# Side-chain substitutions in a minibinder against a Paenibacillus protein

The target was the Immunity MXAN-0049 protein domain-containing protein from Paenibacillus.

Target sequence: MEYYILAQDERITEFEEPAGIAKSVDQRLLRDEEGRAALEHTILQFYTQGKGEYIEFIQRPIPLVSDALKAIFERYQPNVYYKLVVLADVKAMKQSLYWIAVPETVNSLSEESEWNRSDTLKRPVLEPNRLGHYKIFRIAERLEDFIVVDLDVAESILRYGLKGITLKKIDVRGM

Starting binder sequence: MSVEEFEKAVEEIHEKVKKKYTSPLSIIAELAFAVLVAAFENGFDVRMEYYEKSGTLVVKITDKKTGETSELILDLTGFRR

Folding the sequences together gives this model.
């Protein structure tokens, strides 16, 4: 099975993004059931500052997925946490809907993984016997926090032509 | 605009949205958007909470100029389609 980092397409530099979402939602609070319960009733509303494209995935500061990407995720992986986010562009008088998406964190990096001195990944290498049956999962180690998808999910993303996504292949130990 | 005037504006938005028959998610998203625009234009901060069990939307209002706060409770149980 092949695996890919789900990444935002950095070639698209003008896109809709929430102003101030990092102040309102600490992604550490979205890691467990207690943090999610604290947001259960809150409607997450943000202004958007720029005129930009609606892209299907925003990676930072908190991962946001479109309705289309959420539908793909739901087809392949149960138990992903989703929280609705409403973006308001007051100048354009329009709204955009996103979902915070938090897959389960899997201790999936092998000892062969290479780290920079900055505590960022130089070369991620997955440990195949710790991947279980996950098709979509999260890696959260040191300064790294990202979503990994398998080949089935990656092919579905490409088949539907979702905008603003780059898929970066990850090495698997012993392959 | 005063807090009381803004509350009335929010209630009017609610009445307009209430006449539409859409999914609960669409209704909440429409309310959140319209209220957020009105808050921006009139110098208010707004925070919203939805309680699905009772079908209520709580709108917590802060006047950015004075710090005055208020709370509206809106009933969303009237949607039928």
């Amino acid at each position: 099975m092949e695996y890919y980092i789900l990444a935002q397409d950095e070639r698209i530099t003008e896109f809709e993004e929430p102003a101030g979402i990092a102040k309102s939602v600490d992604q550490r609070l979205l890691r467990d059931e207690e943090g999610r319960a604290a947001l259960e009733h809150t409607i997450l509303q943000f202004y958007t500052q720029g005129k930009g494209e609606y892209i299907e995935f925003i990676q930072r500061p908190i991962p946001l997925v479109s309705d289309a990407l959420k539908a793909i995720f739901e087809r392949y992986q149960p138990n992903v946490y989703y929280k609705l986010v409403v973006l308001a562009d007051v100048k354009a008088m329009k709204q955009s809907l996103y979902w915070i998406a938090v897959p389960e964190t899997v201790n999936s990096l092998s000892e062969e993984s290479e780290w920079n001195r900055s505590d960022t990944l130089k070369r991620p290498v997955l440990e195949p016997n710790r991947l279980g049956h996950y098709k979509i999962f999260r890696i959260a180690e040191r300064l790294e926090d990202f979503i990994v998808v398998d080949l089935d999910v990656a092919e579905s993303i490409l088949r539907y032509g979702l905008k603003g996504i780059t898929l970066k292949k990850i090495d698997v130990r012993g392959m | 605009m005063s807090v009381e005037e803004f509350e009335k504006a929010v209630e009017e938005i609610h009445e307009k949205v209430k006449k539409k028959y859409t999914s609960p998610l669409s209704i909440i998203a429409e309310l959140a958007f319209a209220v957020l625009v009105a808050a921006f234009e009139n110098g208010f901060d707004v925070r919203m909470e939805y309680y699905e069990k009772s079908g209520t939307l709580v709108v917590k209002i802060t006047d950015k100029k004075t710090g005055e706060t208020s709370e509206l409770i809106l009933d969303l149980t009237g949607f039928r389609r």

All structures and binding effects described here were computed, and none were measured.

1. V46→R, in the binder's first strand, made predicted binding stronger. Valine had made no lasting contact with the target, whereas arginine formed a hydrogen bond to the backbone of target Q45. Its long, flexible side chain probably reached a polar group that valine could not. This variant became the parent, the design on which further substitutions were made.

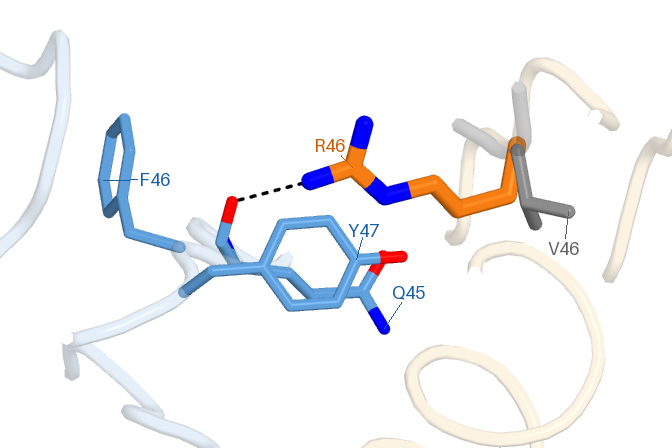
V46→R near target Q45, F46 and Y47, with the old side chain in gray, the new one in orange and target residues in blue. Only one of the repeated predictions is pictured each time, with dashes for its possible hydrogen bonds; the text counts only contacts that most of the models share.

2. A39→I + F40→V + L57→F gave much weaker predicted binding. In the parent, F40 in the second helix had rested against target Y47 and V90, while binder A39 and L57 had only grazed target Y47 and I43, respectively. The variant could not be placed reliably on the target, so no new contacts explained the loss, and no single substitution could be blamed.

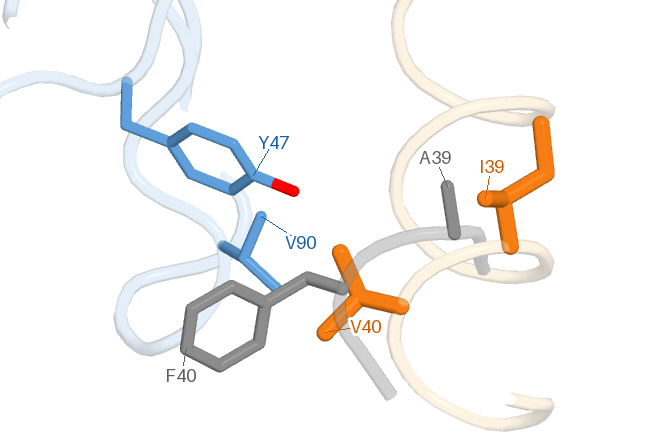
F40→V and A39→I beside target Y47 and V90.

3. With L36→F + F40→T + M48→F, predicted binding was much weaker. Binder F36 touched target Y47 and V90 but lacked leucine's contacts with Q45 and A88, and binder T40 made no persistent contact. Binder F48 kept the backbone pairing with target I43 but lost touch with Q45, and the hydrogen bond from binder R46 moved from that glutamine's backbone to its side chain. Any of these shifts may have contributed.

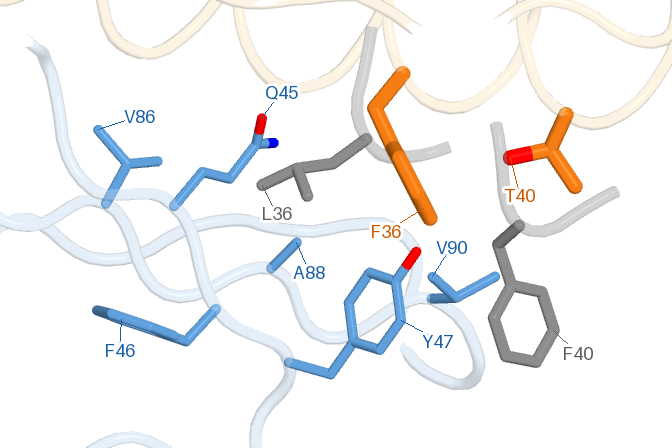
L36→F and F40→T with target Q45, Y47, A88 and V90.

4. Y51→I, in the first strand, weakened predicted binding. Both side chains lay against target H41, so the contacts did not explain the difference. A flat aromatic ring may suit the histidine better than a branched aliphatic group does.

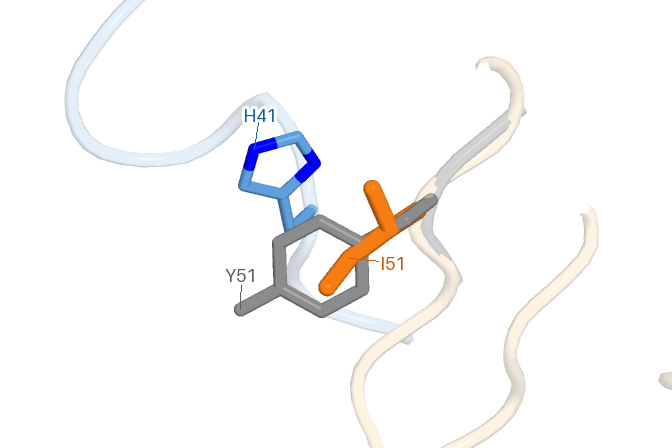
Y51→I next to target H41.

5. F33→Y + L36→N + A39→F, all in the second helix, left predicted binding far weaker. Binder F33 had covered target A88, M93, K94 and Q95, and binder L36 had met target Q45, Y47 and A88. No dependable model of the new complex emerged. Added polarity at 33 and 36 or added bulk at 39 could have been responsible.

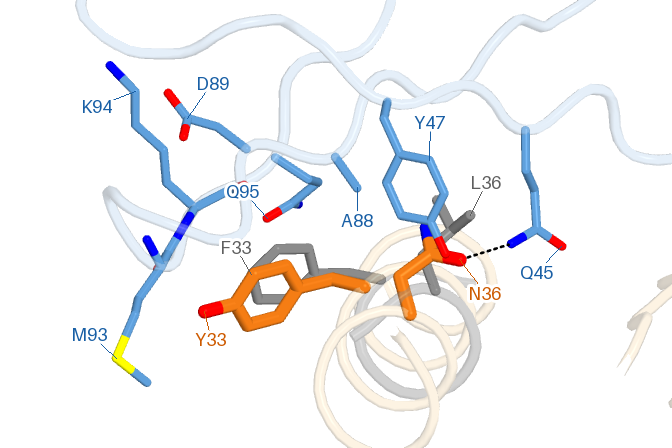
F33→Y and L36→N among target Q45, Y47, A88, M93 and Q95.

6. After R46→Y, predicted binding was much weaker. Tyrosine leaned on target Q45 and hydrogen-bonded to its side chain, replacing arginine's bond to its backbone. The backbones of binder L36 and F40 both lost hydrogen bonds to target Y47, and binder M48 lost contact with target Q45. The rigid ring apparently made its own contacts at the expense of its neighbours'.

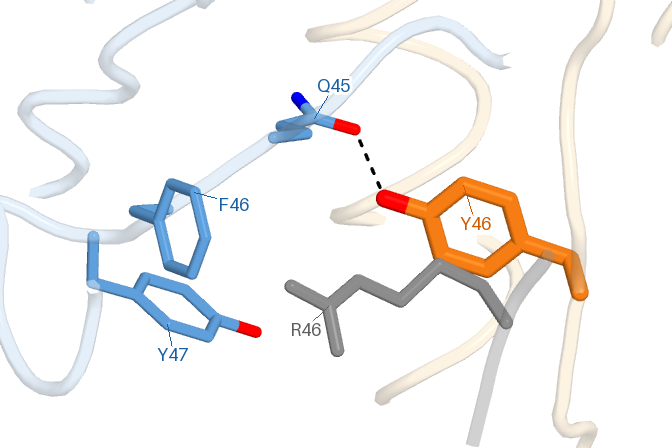
R46→Y alongside target Q45, F46 and Y47.

7. The variant F33→A + Y51→H + D63→S was predicted to bind far more weakly. It removed the ring that had lain over target A88 and M93, altered the ring next to target H41, and replaced an aspartate with no regular target contact. Its position on the target was too uncertain to reveal which change mattered.

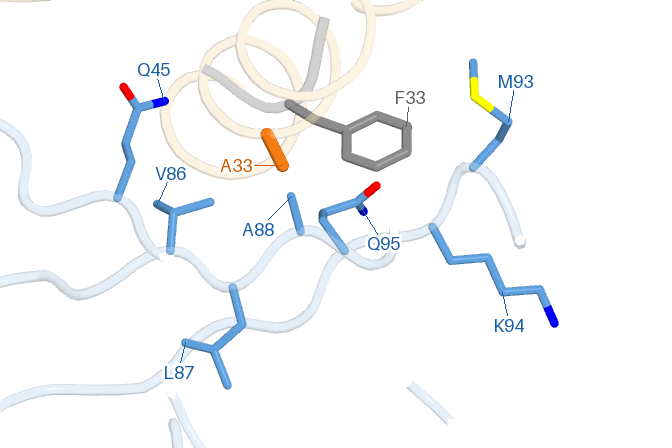
F33→A with target A88, M93, K94 and Q95.

8. A32→S left predicted binding essentially unchanged. Alanine, in the second helix, had touched target Q45 and V86 and hydrogen-bonded to Q45 through its own backbone. Serine stayed against V86 and bonded to Q45 through its side chain instead. This looked like an even trade, and the parent was retained.

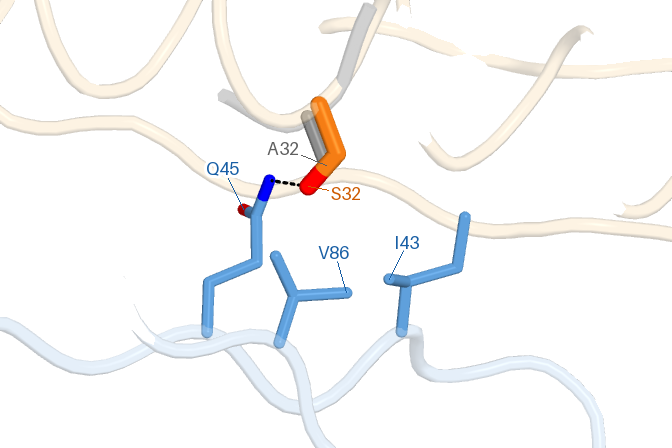
A32→S near target I43, Q45 and V86.

9. L36→M strengthened predicted binding. Methionine preserved leucine's contacts with target Q45, Y47 and A88, including the backbone hydrogen bond to Y47, and also reached target F46. Binder R46 settled against target Q45 and Y47, although binder A32 lost its hold on Q45. An unbranched, flexible side chain probably followed this stretch of target strand more closely than leucine had. The variant, carrying R46 and M36, became the parent.

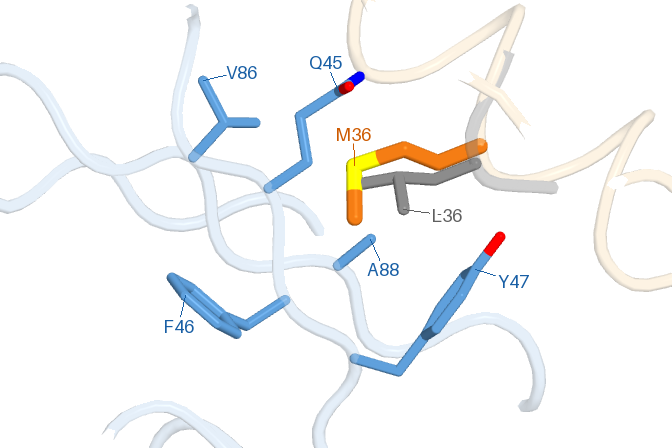
L36→M with target Q45, F46, Y47, V86 and A88.

10. L57→I, in the second strand, made predicted binding much weaker. Leucine had only brushed target I43, and the variant yielded no trustworthy bound arrangement, so the contacts offered little explanation. Moving the side-chain branch closer to the backbone may have disturbed the binder's own packing behind the interface.

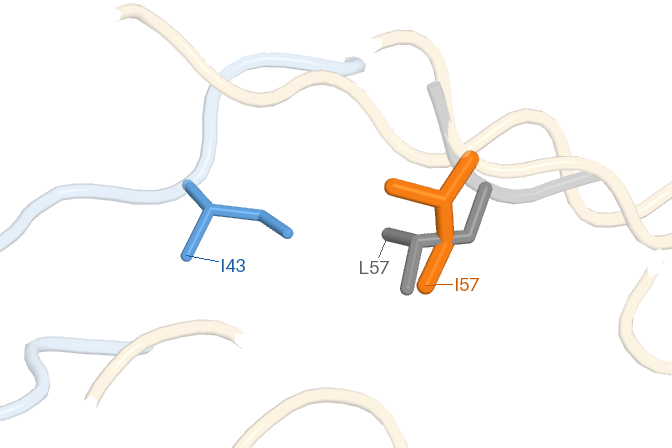
L57→I beside target I43.

11. With F33→T, predicted binding was weaker. Threonine touched and hydrogen-bonded to target Q95, and binder E30 gained a bond to the same residue. Contacts with target A88, M93 and K94 disappeared, however, and binder R46 no longer rested on target Q45. A polar, β-branched residue may have been a poor match for a helical position facing a partly nonpolar patch, despite the added hydrogen bonds.

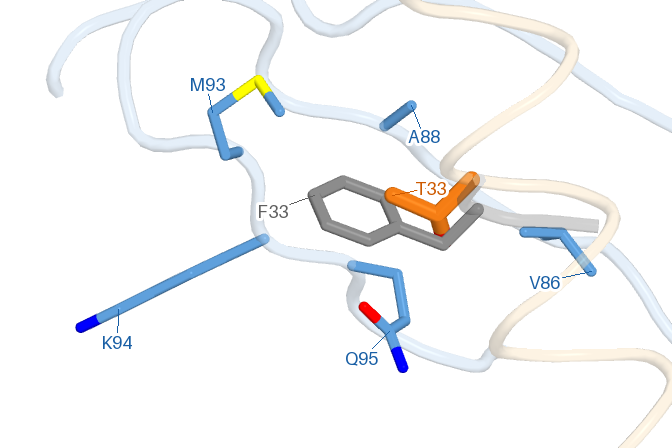
F33→T facing target A88, M93, K94 and Q95.

12. P24→A + F40→D + Y50→W produced stronger predicted binding. Binder D40 stayed against target Y47 and added a hydrogen bond to it, as a carboxylate can with a tyrosine hydroxyl, while giving up target V90. Binder W50 kept tyrosine's backbone hydrogen bonds with target H41 and its contact with I43. Neither residue at binder position 24 engaged the target consistently. Elsewhere, binder L25 exchanged target L84 for L97, binder E30 met target Q95, and binder A32 regained its backbone bond to target Q45. Binder I28 and V37 lost contact with target I43 and V90, respectively. The gain could not be assigned to one substitution, and all three passed into the new parent.

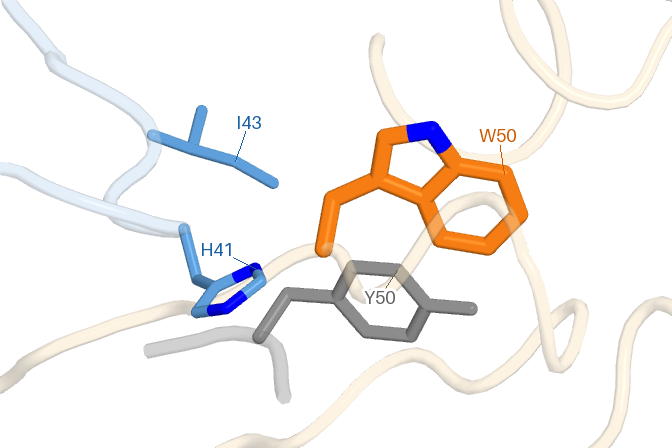
Y50→W next to target H41 and I43.

13. F33→A, this time alone, made little difference to predicted binding. Alanine still touched target A88 and Q95, though not V90 or M93. Binder M36 lost contact with target A88, and binder M48 with target Q45. The ring therefore seemed dispensable in this parent, which suggested that threonine's earlier cost arose from its polarity or shape, although the parents differed. F33 was retained.

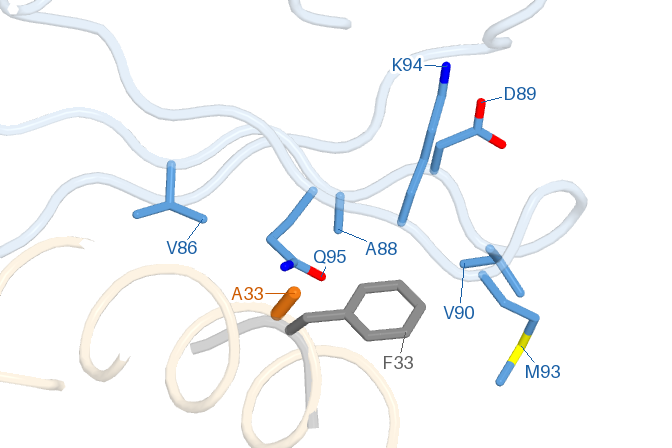
F33→A with target A88, V90, M93 and Q95.

14. For F33→H + D40→W + R47→N, predicted binding was far weaker. Binder H33 kept most of phenylalanine's contacts, while W40 lay against target Y47 without aspartate's hydrogen bond. Binder position 47 made only glancing contacts before and after. Binder E30 also lost target Q95, and binder A32 lost its backbone bond to target Q45. The missing hydrogen bonds were a plausible cause, but the substitutions' effects could not be separated.

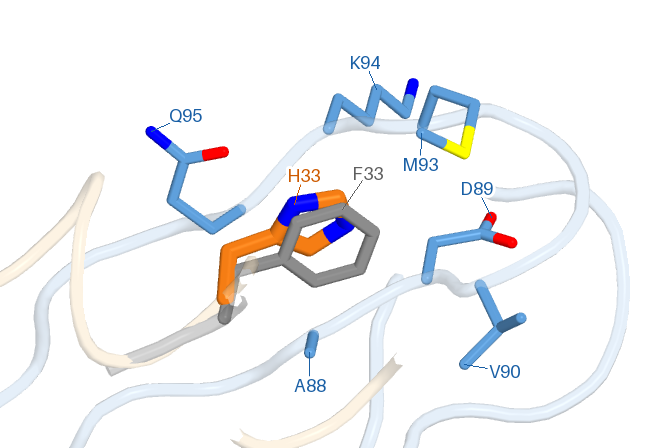
F33→H among target A88, V90, M93 and Q95.

15. D40→Y led to weaker predicted binding. Tyrosine touched target Y47 and V90 but made no hydrogen bond to Y47. Along the helix, binder I28, M36 and V37 gained nonpolar contacts, while binder L25 lost target L97, binder E30 lost target Q95, and binder A32 lost its bond to target Q45. This single substitution suggested that a short hydrogen-bond acceptor suited position 40 better than a broad ring.

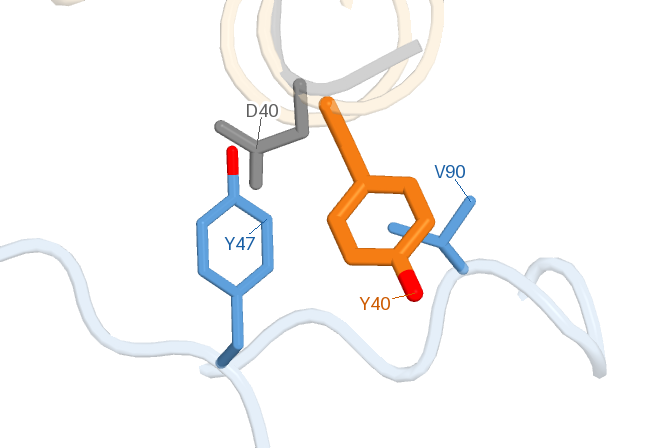
D40→Y near target Y47 and V90, with the old binder laid onto the new pose.

16. R46→W weakened predicted binding greatly, even though arginine had only skimmed target Q45 and Y47 in this parent. Tryptophan pressed against Q45, and binder R47 gained a hydrogen bond to target T42. Binder M36, however, lost its backbone bond to target Y47 and its contact with A88, and binder A32 lost its bond to target Q45. As with tyrosine, a ring here appeared to unsettle the seating of the helix.

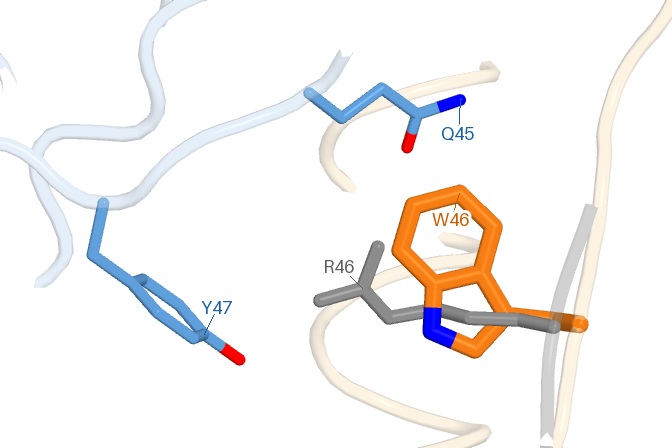
R46→W beside target Q45 and Y47.

17. L31→V + I73→E + R80→P left predicted binding about the same. These binder positions, in the second helix, third strand and a loop, made no sustained target contact before or after, which probably explained their tolerance. Binder L25 regained contact with target L84 without evident benefit, and the parent was kept.

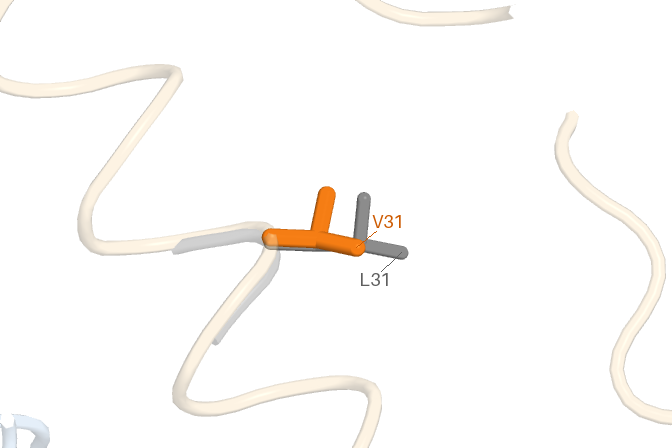
L31→V, with no target residue close enough to be drawn.

The best design overall was variant 12, which carried P24→A + L36→M + F40→D + V46→R + Y50→W. Its predicted binding was much stronger than that of the starting binder, and its interface was modelled with confidence.

Final binder sequence: MSVEEFEKAVEEIHEKVKKKYTSALSIIAELAFAVMVAADENGFDRRMEWYEKSGTLVVKITDKKTGETSELILDLTGFRR

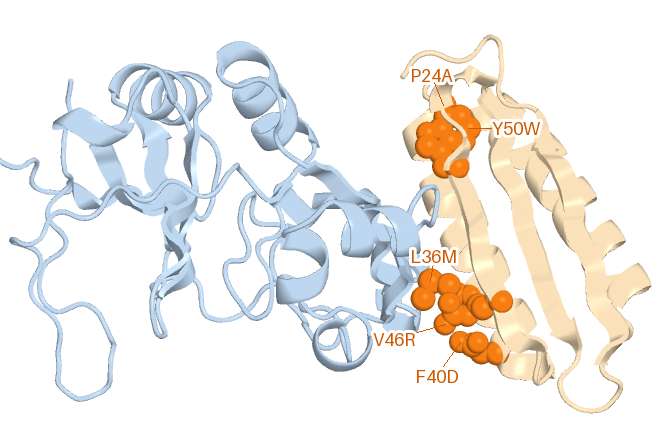
The whole final complex, with the target in pale blue, the binder in pale orange and the side chains that differ from the start as orange spheres.

The predictions favored a binder that met the target's H41–Y47 stretch with both a strand and a helix. In the strand, binder M48 and W50 paired backbone to backbone with target I43 and H41, and tyrosine was preferred to isoleucine at binder position 51. The helix lay across target Q45, Y47, V86 and A88, with binder L25 reaching target L97 and W99.

The clearest preferences centred on target Q45 and Y47: flexible, nonpolar methionine at binder position 36, a short hydrogen-bond acceptor such as aspartate at 40, and long, slender arginine at 46. Position 32 accepted alanine or serine, and position 33 accepted phenylalanine or alanine. The predictions argued against aromatic rings at 46, tyrosine in place of aspartate at 40, threonine at 33, and even the conservative exchange of leucine for isoleucine at 57.